# Editing a nanobody against an NlpC/P60 domain protein

The target was an NlpC/P60 domain-containing protein from Gammaproteobacteria. Its binding site combined helices and loops, with nonpolar side chains set among charged ones. The binder was a 119-residue nanobody, numbered here sequentially rather than by an antibody convention.

Target sequence: MTRQILCALALLTLAGCASTGGSLQKPTPVTSRGDAVDLTERQTVHSILMDQYAKWKGTPHRMGGMSQNGVDCSGLVHRTFLARLGHDIPRTTRRQATVGRTISRDQLRPGDLVFFKTGYKTRHVGIYTGDQQFFHVSSSQGVSLSNLNNRYWASNYWHSRRLSGD

Starting nanobody: EVQLQESGGGLVQAGGSLRLSCAASGRTSSIVAMGWFRQAPGKEREFVAEIDLIGGSTYYADSVKGRFTISRDNAKNTVYLQMNSLKPEDTAVYYCAALLLYKSGYQYWGQGTQVTVSS

A model of the two together, with the target as the first chain:
């Protein structure tokens, strides 16, 4: 499942990545506070992400949004990493797709970013929380928790990134 | 706790400019971003601009890009919103807000400052 999706998304990302240059560029740097949450602490990161989801659940989708009045997919990722975790991740999906390093789907841990191609020129991002789940902003349901094994998300999966280098 | 005080609002003709200021006081070391929101009568509060105090990046709502600039002084306790080419639809109460480390969203809000743009 994961390897088939990655192979299919790799073919799609070659066509899509030409516009971003992600495969040929140095990773986008991320600045962090000295007291930022250690992203290798899996249980801590999971608990923080689940609490953020619980507090933001149902927040409506709004292009360019940055608050609980409305938020878009990359805005939620940026808000969560900056505030909850102390990592100043880029604002846009395009730039978020080039942070850190590529992680295979079978190596995901809480805090890894998962990316999807969800339509013509449309890219989507969420935060992996563990147990095949990711936290994101659905255009129809707002801030939601969804499963990577769901047919729609599995078929649209693109790639994943890990911010910290361990 | 953090206290936020806005200033610089007022009445201005369309095409004019205003500069809003927001001074933060109290336990400011945990602030990771500061932002501006606005609320027109009968509307929900909407995002305007944010400056991240970790990396210094700035973000804007589409409706204000190219016209508004958020900045901070070197002390990191005051942020500014320079508003140029003002339009009647920019009329609103403008709120400063602070985003704190380990918190889920903006935790502290100012009392707001009125900006009125006459046609």
């Amino acid at each position: 499942m994961t390897r088939q999706i990655l192979c299919a998304l790799a073919l799609l990302t070659l066509a899509g990545c030409a516009s971003t240059g992600g495969s040929l560029q140095k990773p986008t740097p991320v600045t962090s506070r000295g007291d930022a949450v250690d992203l290798t602490e899996r249980q801590t990161v999971h608990s923080i992400l689940m609490d953020q989801y619980a507090k933001w659940k149902g927040t409506p989708h709004r292009m360019g949004g940055m608050s609980q009045n409305g938020v878009d997919c990359s805005g939620l990722v940026h808000r969560t990493f900056l505030a909850r975790l102390g990592h100043d991740i880029p604002r846009t999906t395009r730039r978020q797709a080039t942070v850190g390093r590529t992680i295979s789907r079978d190596q995901l841990r809480p805090g890894d970013l998962v990316f999807f191609k969800t339509g013509y020129k449309t890219r989507h991002v969420g935060i992996y929380t563990g147990d095949q789940q990711f936290f994101h902003v659905s255009s129809s349901q707002g801030v939601s928790l969804s499963n990577l094994n769901n047919r729609y998300w599995a078929s649209n999966y693109w790639h994943s990134r890990r911010l910290s280098g361990d | 706790e953090v206290q936020l005080q806005e200033s610089g609002g007022g009445l201005v003709q369309a095409g004019g400019s205003l500069r809003l200021s927001c001074a933060a006081s109290g336990r400011t070391s945990s602030i990771v971003a500061m932002g501006w929101f606005r609320q027109a009568p009968g509307k929900e509060r909407e995002f305007v601009a944010e400056i991240d105090l970790i990396g210094g990046s700035t973000y804007y709502a589409d409706s204000v890009k190219g016209r508004f600039t958020i900045s901070r002084d070197n002390a990191k306790n005051t942020v500014y919103l320079q508003m140029n080419s003002l339009k009647p639809e920019d009329t609103a109460v403008y709120y400063c807000a602070a985003l704190l480390l380990y918190k889920s969203g903006y935790q502290y809000w100012g009392q707001g400052t009125q900006v009125t743009v006459s046609s």

On the target, a helix presented H78, R79, L82, A83 and R84, followed by a loop carrying G86, D88 and R91. Loops around R33 and M66, with the helical residues Q52, K55 and W56, added to the site.

Every structure, gain, loss and unchanged result below was a computational estimate, not a measurement. Each variant was built from and compared with the baseline, meaning the best design up to that point.

## 1. S104R

S104R was evaluated for its effect on binding, and the prediction was unfavorable. In CDR3, S104 had rested against target K55 while its backbone hydrogen-bonded to target Q52 and W56. The variant could not be placed reliably on the target, so its contacts were unknown. Arginine may have been too long, or too positive beside a lysine, and the baseline kept serine.

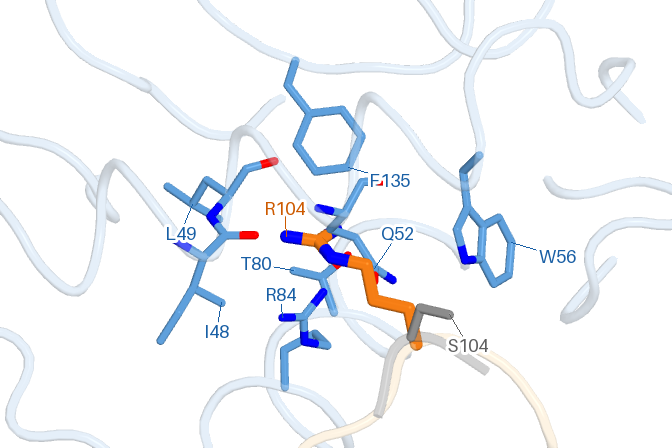
S104R overlaid on the earlier pose near target Q52, W56 and R84, with the old side chain gray, the new one orange and target residues blue. These views use one predicted model apiece and draw its polar contacts as dashes; the text goes by what most predictions agree on, which may be fewer bonds.

## 2. S29G + L101S

The predicted change in binding for S29G + L101S was a decrease. Both positions had met target R33, S29 in CDR1 through a backbone hydrogen bond and L101 in CDR3 through packing. No dependable complex emerged. Glycine could have loosened CDR1, or serine could have offered too little surface to the arginine. Neither edit was kept.

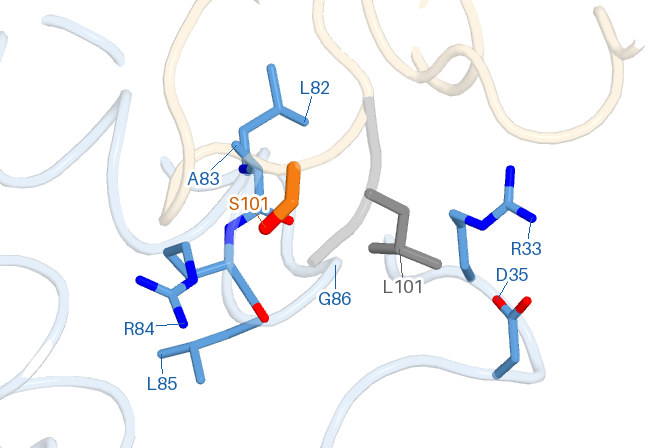
L101S overlaid on the earlier pose near target R33, D35 and A83.

## 3. E50Q + Y59R + S104Y

E50Q + Y59R + S104Y made the modelled binder less sticky toward the target and was dropped. In CDR2, E50 had formed a salt bridge with target R79, while Y59 lay against target M66, H78 and R91 and hydrogen-bonded to the histidine. The new pose was uncertain. Glutamine removed the bridging charge, arginine added positive charge near target R91, and tyrosine added bulk near target K55. Any of these might have hurt.

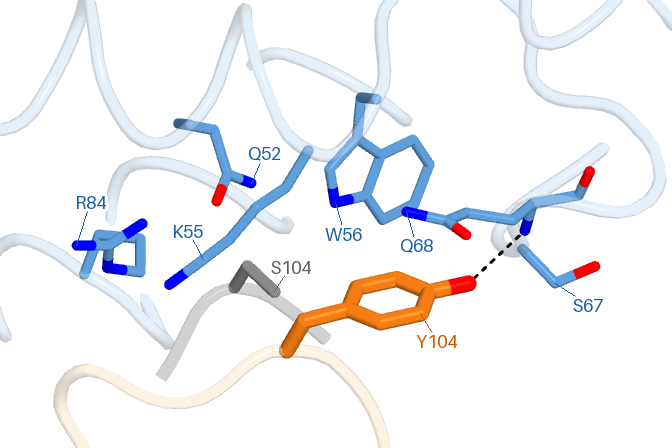
S104Y with target Q52, K55, W56 and R84.

## 4. L101E

With L101E, binding was predicted to be compromised, and the baseline stood. Binder L101 had packed against target R33, so a glutamate might in principle have supplied a salt bridge. No convincing bound arrangement was found, which suggested that a nearby opposite charge was not enough to replace the leucine.

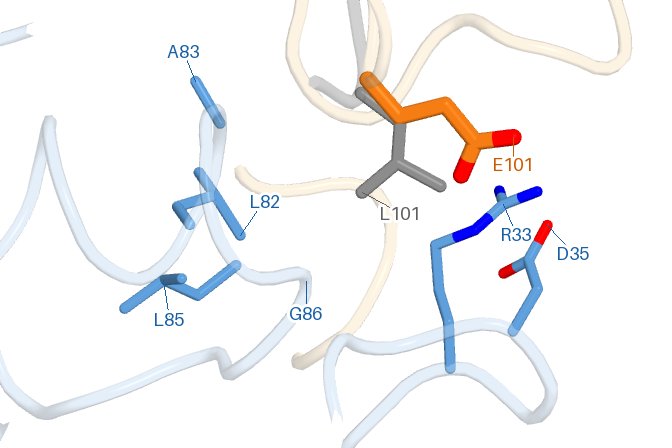
L101E overlaid on the earlier pose near target R33 and D35.

## 5. I54L + L99G + S104N

With I54L + L99G + S104N, the binder was predicted to grip worse, and the edits were discarded. Binder I54 had nestled among target T31, S32, R33, L82, G86 and D88, while binder L99 covered target R79, L82 and A83. The variant had no settled pose. Stripping away the side chain that covered the helix was a plausible cause, though the altered branching at 54 and the larger residue at 104 could also have mattered.

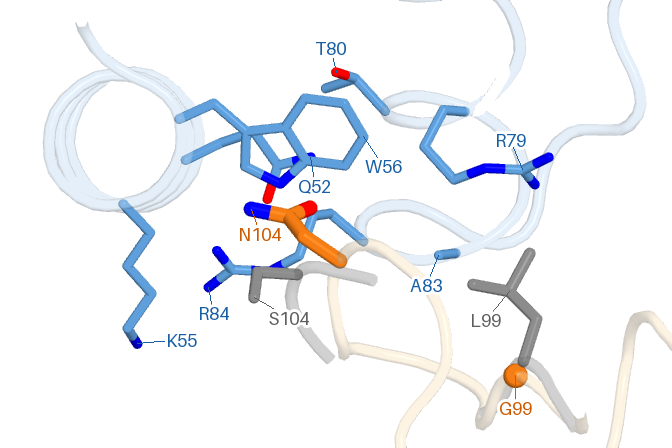
S104N and L99G overlaid on the earlier pose near target Q52, W56, R79 and A83.

## 6. I54N

When I54N was applied, predicted binding went down, so isoleucine stayed. This edit isolated the binder residue lying between the target's R33 loop and L82. Asparagine is similar in size but polar, and burying its amide is costly without hydrogen-bond partners. Its contacts could not be assigned, but the result suggested a need for nonpolar packing here.

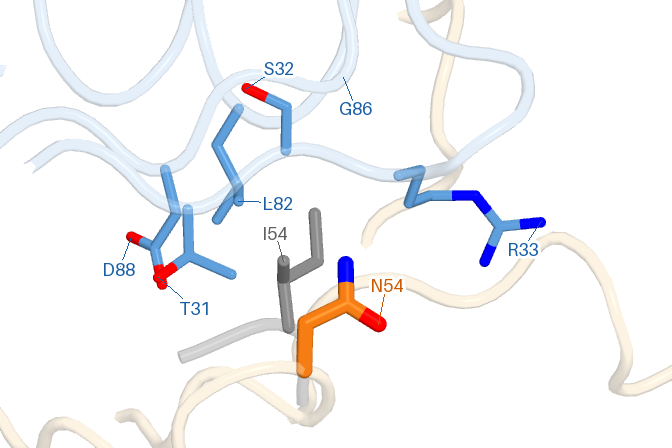
I54N overlaid on the earlier pose among target T31, R33, L82 and D88.

## 7. E50L + I54K + L101F

E50L + I54K + L101F received an unfavorable prediction and was set aside. Leucine could not preserve the salt bridge from binder E50 to target R79. Lysine brought charge into the niche held by binder I54, and phenylalanine enlarged the residue beside target R33. With no trustworthy pose, these possible costs could not be separated.

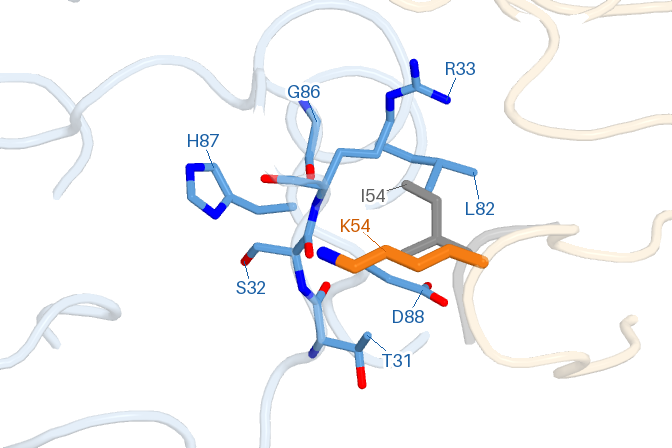
I54K overlaid on the earlier pose among target R33, L82 and D88.

## 8. S29F

For S29F, the computed change in binding was an increase, and the variant became the baseline. This CDR1 position made a backbone hydrogen bond to target R33 both before and after, and the ring gained no contact of its own. The contacts therefore did not explain the improvement.

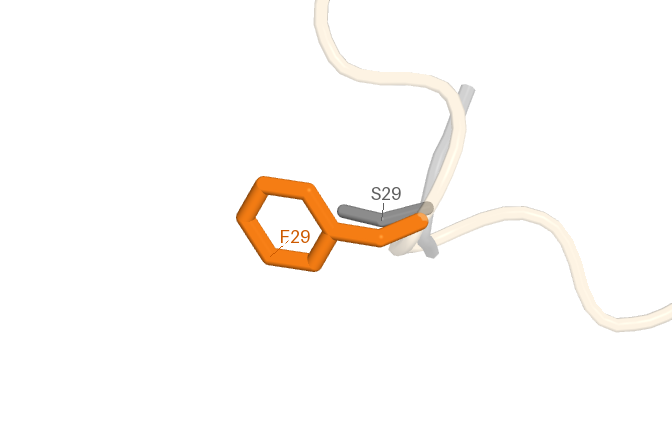
S29F, with no target residue close enough to be drawn.

## 9. G55A + Y102W + S104K

G55A + Y102W + S104K left the modelled binder far less sticky and was not retained. All three positions had bonded through their backbones: G55 to target D88, Y102 to target A83 and R84, and S104 to target Q52 and W56. Binder Y102 had also hydrogen-bonded to the backbone of target D35. No reliable pose remained, perhaps because larger side chains disturbed these close approaches or because tryptophan lacked the tyrosine hydroxyl.

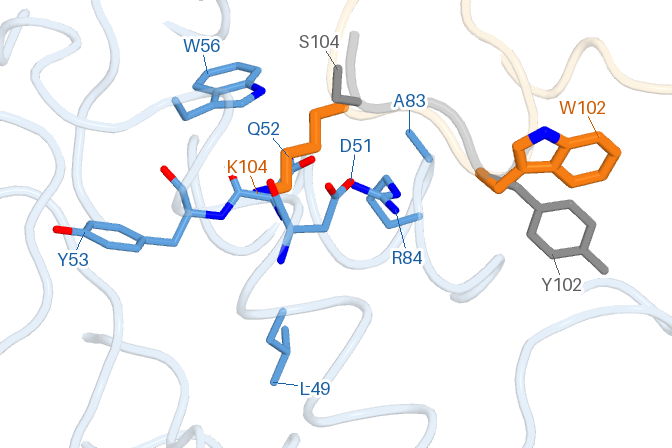
Y102W and S104K overlaid on the earlier pose near target Q52, W56, A83 and R84.

## 10. F29Y + I54M + L101M

With F29Y + I54M + L101M, binding was expected to be severely compromised, and the baseline was unchanged. The edits added a hydroxyl at 29, whose backbone had bonded to target R33, and replaced two branched residues that packed on the same arginine. The binder's placement became uncertain. Flexible methionines may have filled those spaces poorly, which would mean that shape mattered as well as nonpolar character.

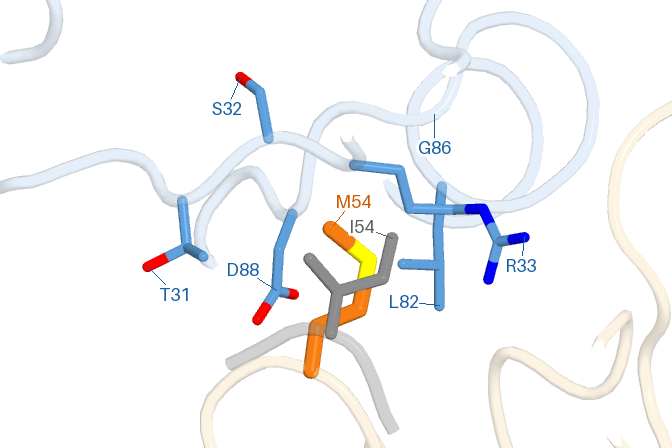
I54M among target T31, R33, L82 and D88.

## 11. I31L + S57D + L99I

The prediction for I31L + S57D + L99I was strongly unfavorable, and none was kept. Binder I31 and S57 had only grazed target R33 and D88, respectively, while binder L99 lay on target R79 and A83. The new contacts were unresolved. Aspartate at 57 could have repelled target D88, and isoleucine, which branches nearer the backbone, could have fitted the helix less well.

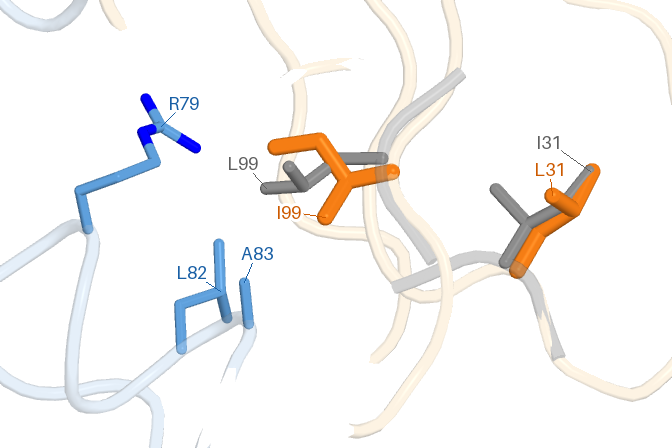
L99I and I31L overlaid on the earlier pose with target R79, L82 and A83.

## 12. I54P + Y102P

For I54P + Y102P, the computed change was a large decrease in binding, and the baseline held. Proline restricts the backbone and has no amide hydrogen to donate. It may have spoiled the CDR2 packing around target L82, the CDR3 hydrogen bonds to target D35, A83 and R84, or both. There was no credible complex to inspect.

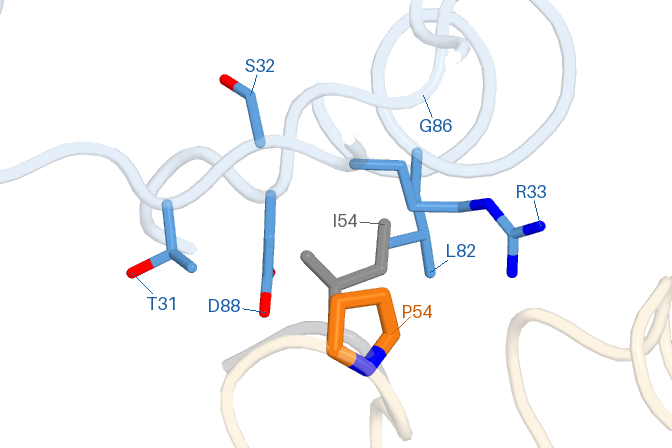
I54P overlaid on the earlier pose among target R33, L82 and G86.

## 13. G55S + Y59E

G55S + Y59E rendered the binder much less sticky in the prediction, and the pair was dropped. The backbone of binder G55 had bonded to target D88, and binder Y59 had leaned on target M66, H78 and R91. The variant's pose was unclear. Losing the broad aromatic surface may have outweighed any attraction between glutamate and target R91, though neither edit was tested alone.

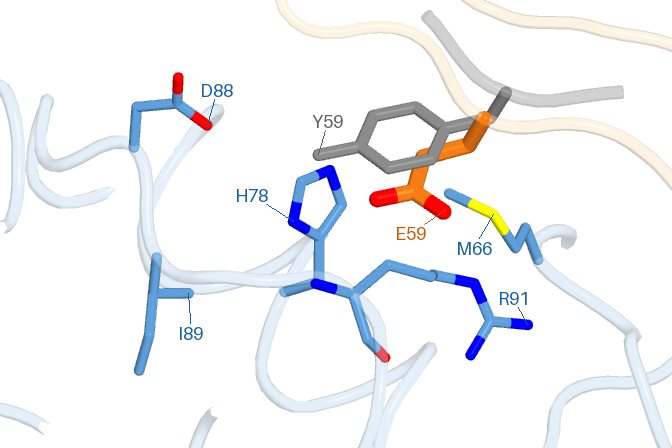
Y59E with target M66, H78, D88 and R91.

## 14. F29L + Q107E

With F29L + Q107E, the binder was predicted to grip better, and both edits entered the baseline. Leucine kept the backbone hydrogen bond to target R33, and position 107 in CDR3 had no consistent target contact in either form. Elsewhere, binder framework residue E44 gained a salt bridge with target R62. That might have contributed, but it could not be traced to either edit.

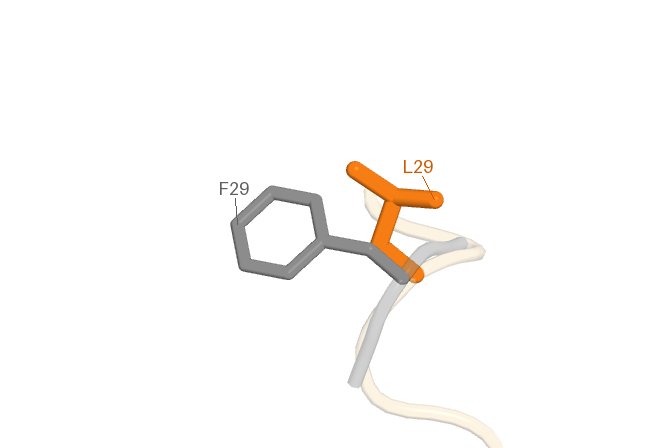
F29L, with no target residue near enough to be shown.

## 15. L29F + D52S + K103G

When L29F + D52S + K103G was applied, predicted binding went up sharply, and all three edits were carried forward. In CDR2, D52 had hydrogen-bonded to target H78 and packed against target L82 and D88, placing two negative charges close together. Serine gave up those contacts and hydrogen-bonded to target D88 instead.

Exchanging repulsion for a hydrogen bond seemed the likeliest explanation, although D52S was not isolated. Position 29 kept its backbone bond to target R33, and position 103 still only brushed target A83 and R84. The gain came despite binder L101 losing its packing on target R33.

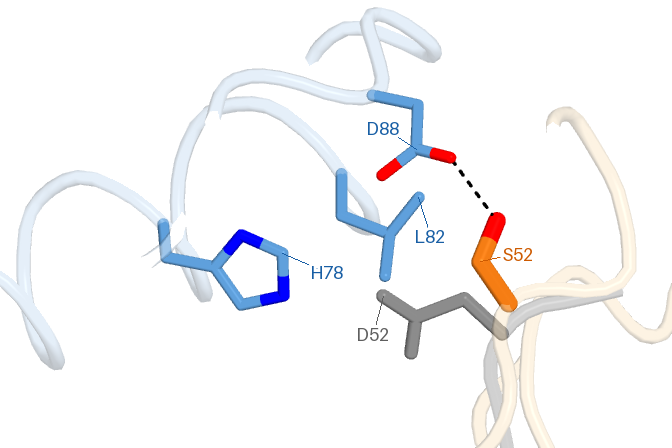
D52S with target H78, L82 and D88.

## 16. V32I + E50Q + I54Q

V32I + E50Q + I54Q drew a strongly unfavorable prediction and was discarded. Binder V32 had packed on target R33 and L82, and binder E50 had paired with target R79 while hydrogen-bonding to target H78. The variant could not be positioned with confidence. Losing the charge at 50 and making 54 polar both echoed earlier losses, and the extra carbon at 32 may have added crowding.

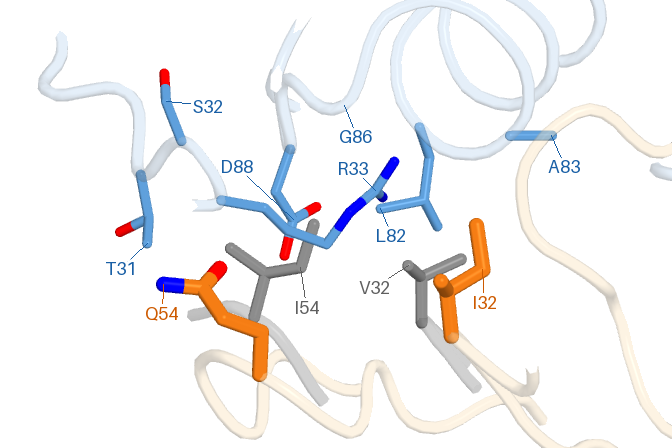
I54Q and V32I with target T31, R33, L82 and D88.

## 17. I31Y + G103M

For I31Y + G103M, computed binding was about the same, so the baseline remained. Tyrosine at 31 turned a glancing contact with target R33 into a backbone hydrogen bond. Methionine at 103, like glycine and lysine before it, only skimmed target A83 and R84. Both positions appeared to have room for larger side chains, with no net benefit from this pair.

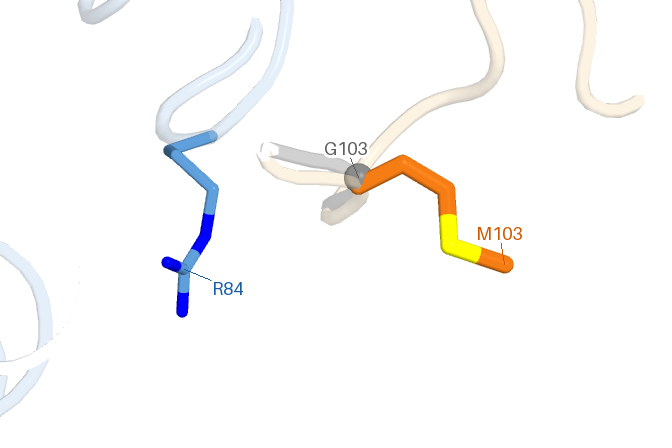
G103M beside target R84.

## 18. F29S + S52T + G55S

With F29S + S52T + G55S, binding was predicted to improve, and the variant became the baseline. Threonine at 52 kept the hydrogen bond to target D88 and, with its extra methyl group, packed against target L82 and D88. Serine at 55 retained the backbone bond to that aspartate and added one from its hydroxyl. Position 29 still bonded to target R33 through its backbone.

The closer fit around target D88 plausibly drove the gain, though the edits were not separated. G55S was evidently tolerable here, which pointed toward Y59E or the different baseline as the trouble in variant 13.

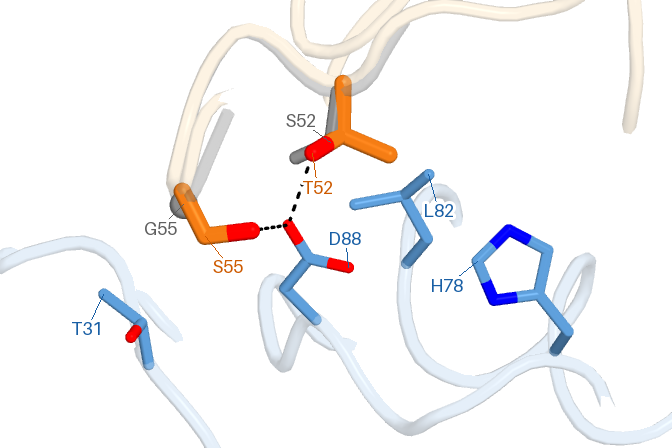
S52T and G55S with target T31, H78, L82 and D88.

## The resulting design

Variant 18 was the best overall and was predicted to bind far better than the starting nanobody. Its net edits were D52T + G55S + K103G + Q107E, with position 29 back at serine.

Final nanobody: EVQLQESGGGLVQAGGSLRLSCAASGRTSSIVAMGWFRQAPGKEREFVAEITLISGSTYYADSVKGRFTISRDNAKNTVYLQMNSLKPEDTAVYYCAALLLYGSGYEYWGQGTQVTVSS

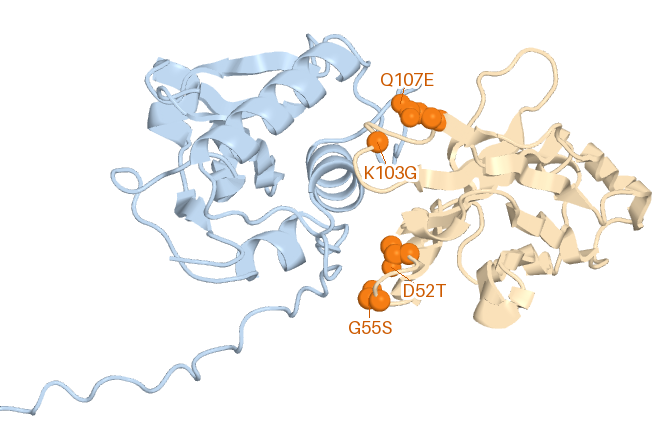
The whole final complex, with the target pale blue, the binder pale orange and side chains that differ from the start as orange spheres.

## What this target wanted from a binder

The predictions favored small, neutral hydroxyl side chains at binder positions 52 and 55, facing target D88. Beside them, branched nonpolar residues V32, I54 and L99 gathered around target L82. Every variant that replaced I54 fared worse, although only asparagine was tested alone.

The favored design used binder E50 and E44 to pair with target R79 and R62. Its aromatic residues also carried the interface: F37 and F47 met target S67 and M66, Y59 covered target H78 and R91, and Y102 hydrogen-bonded to target D35, A83 and R84. In CDR3, the predictions favored keeping leucine at 101 and a small serine at 104, whereas binder positions 29, 31 and 103 accepted varied side chains.

The predictions argued against acidic residues facing target D88, a polar residue at 54, loss of the charge at 50, and added bulk or proline at the backbone-bonded positions 102 and 104. Most of these preferences were inferred from edits made in combination.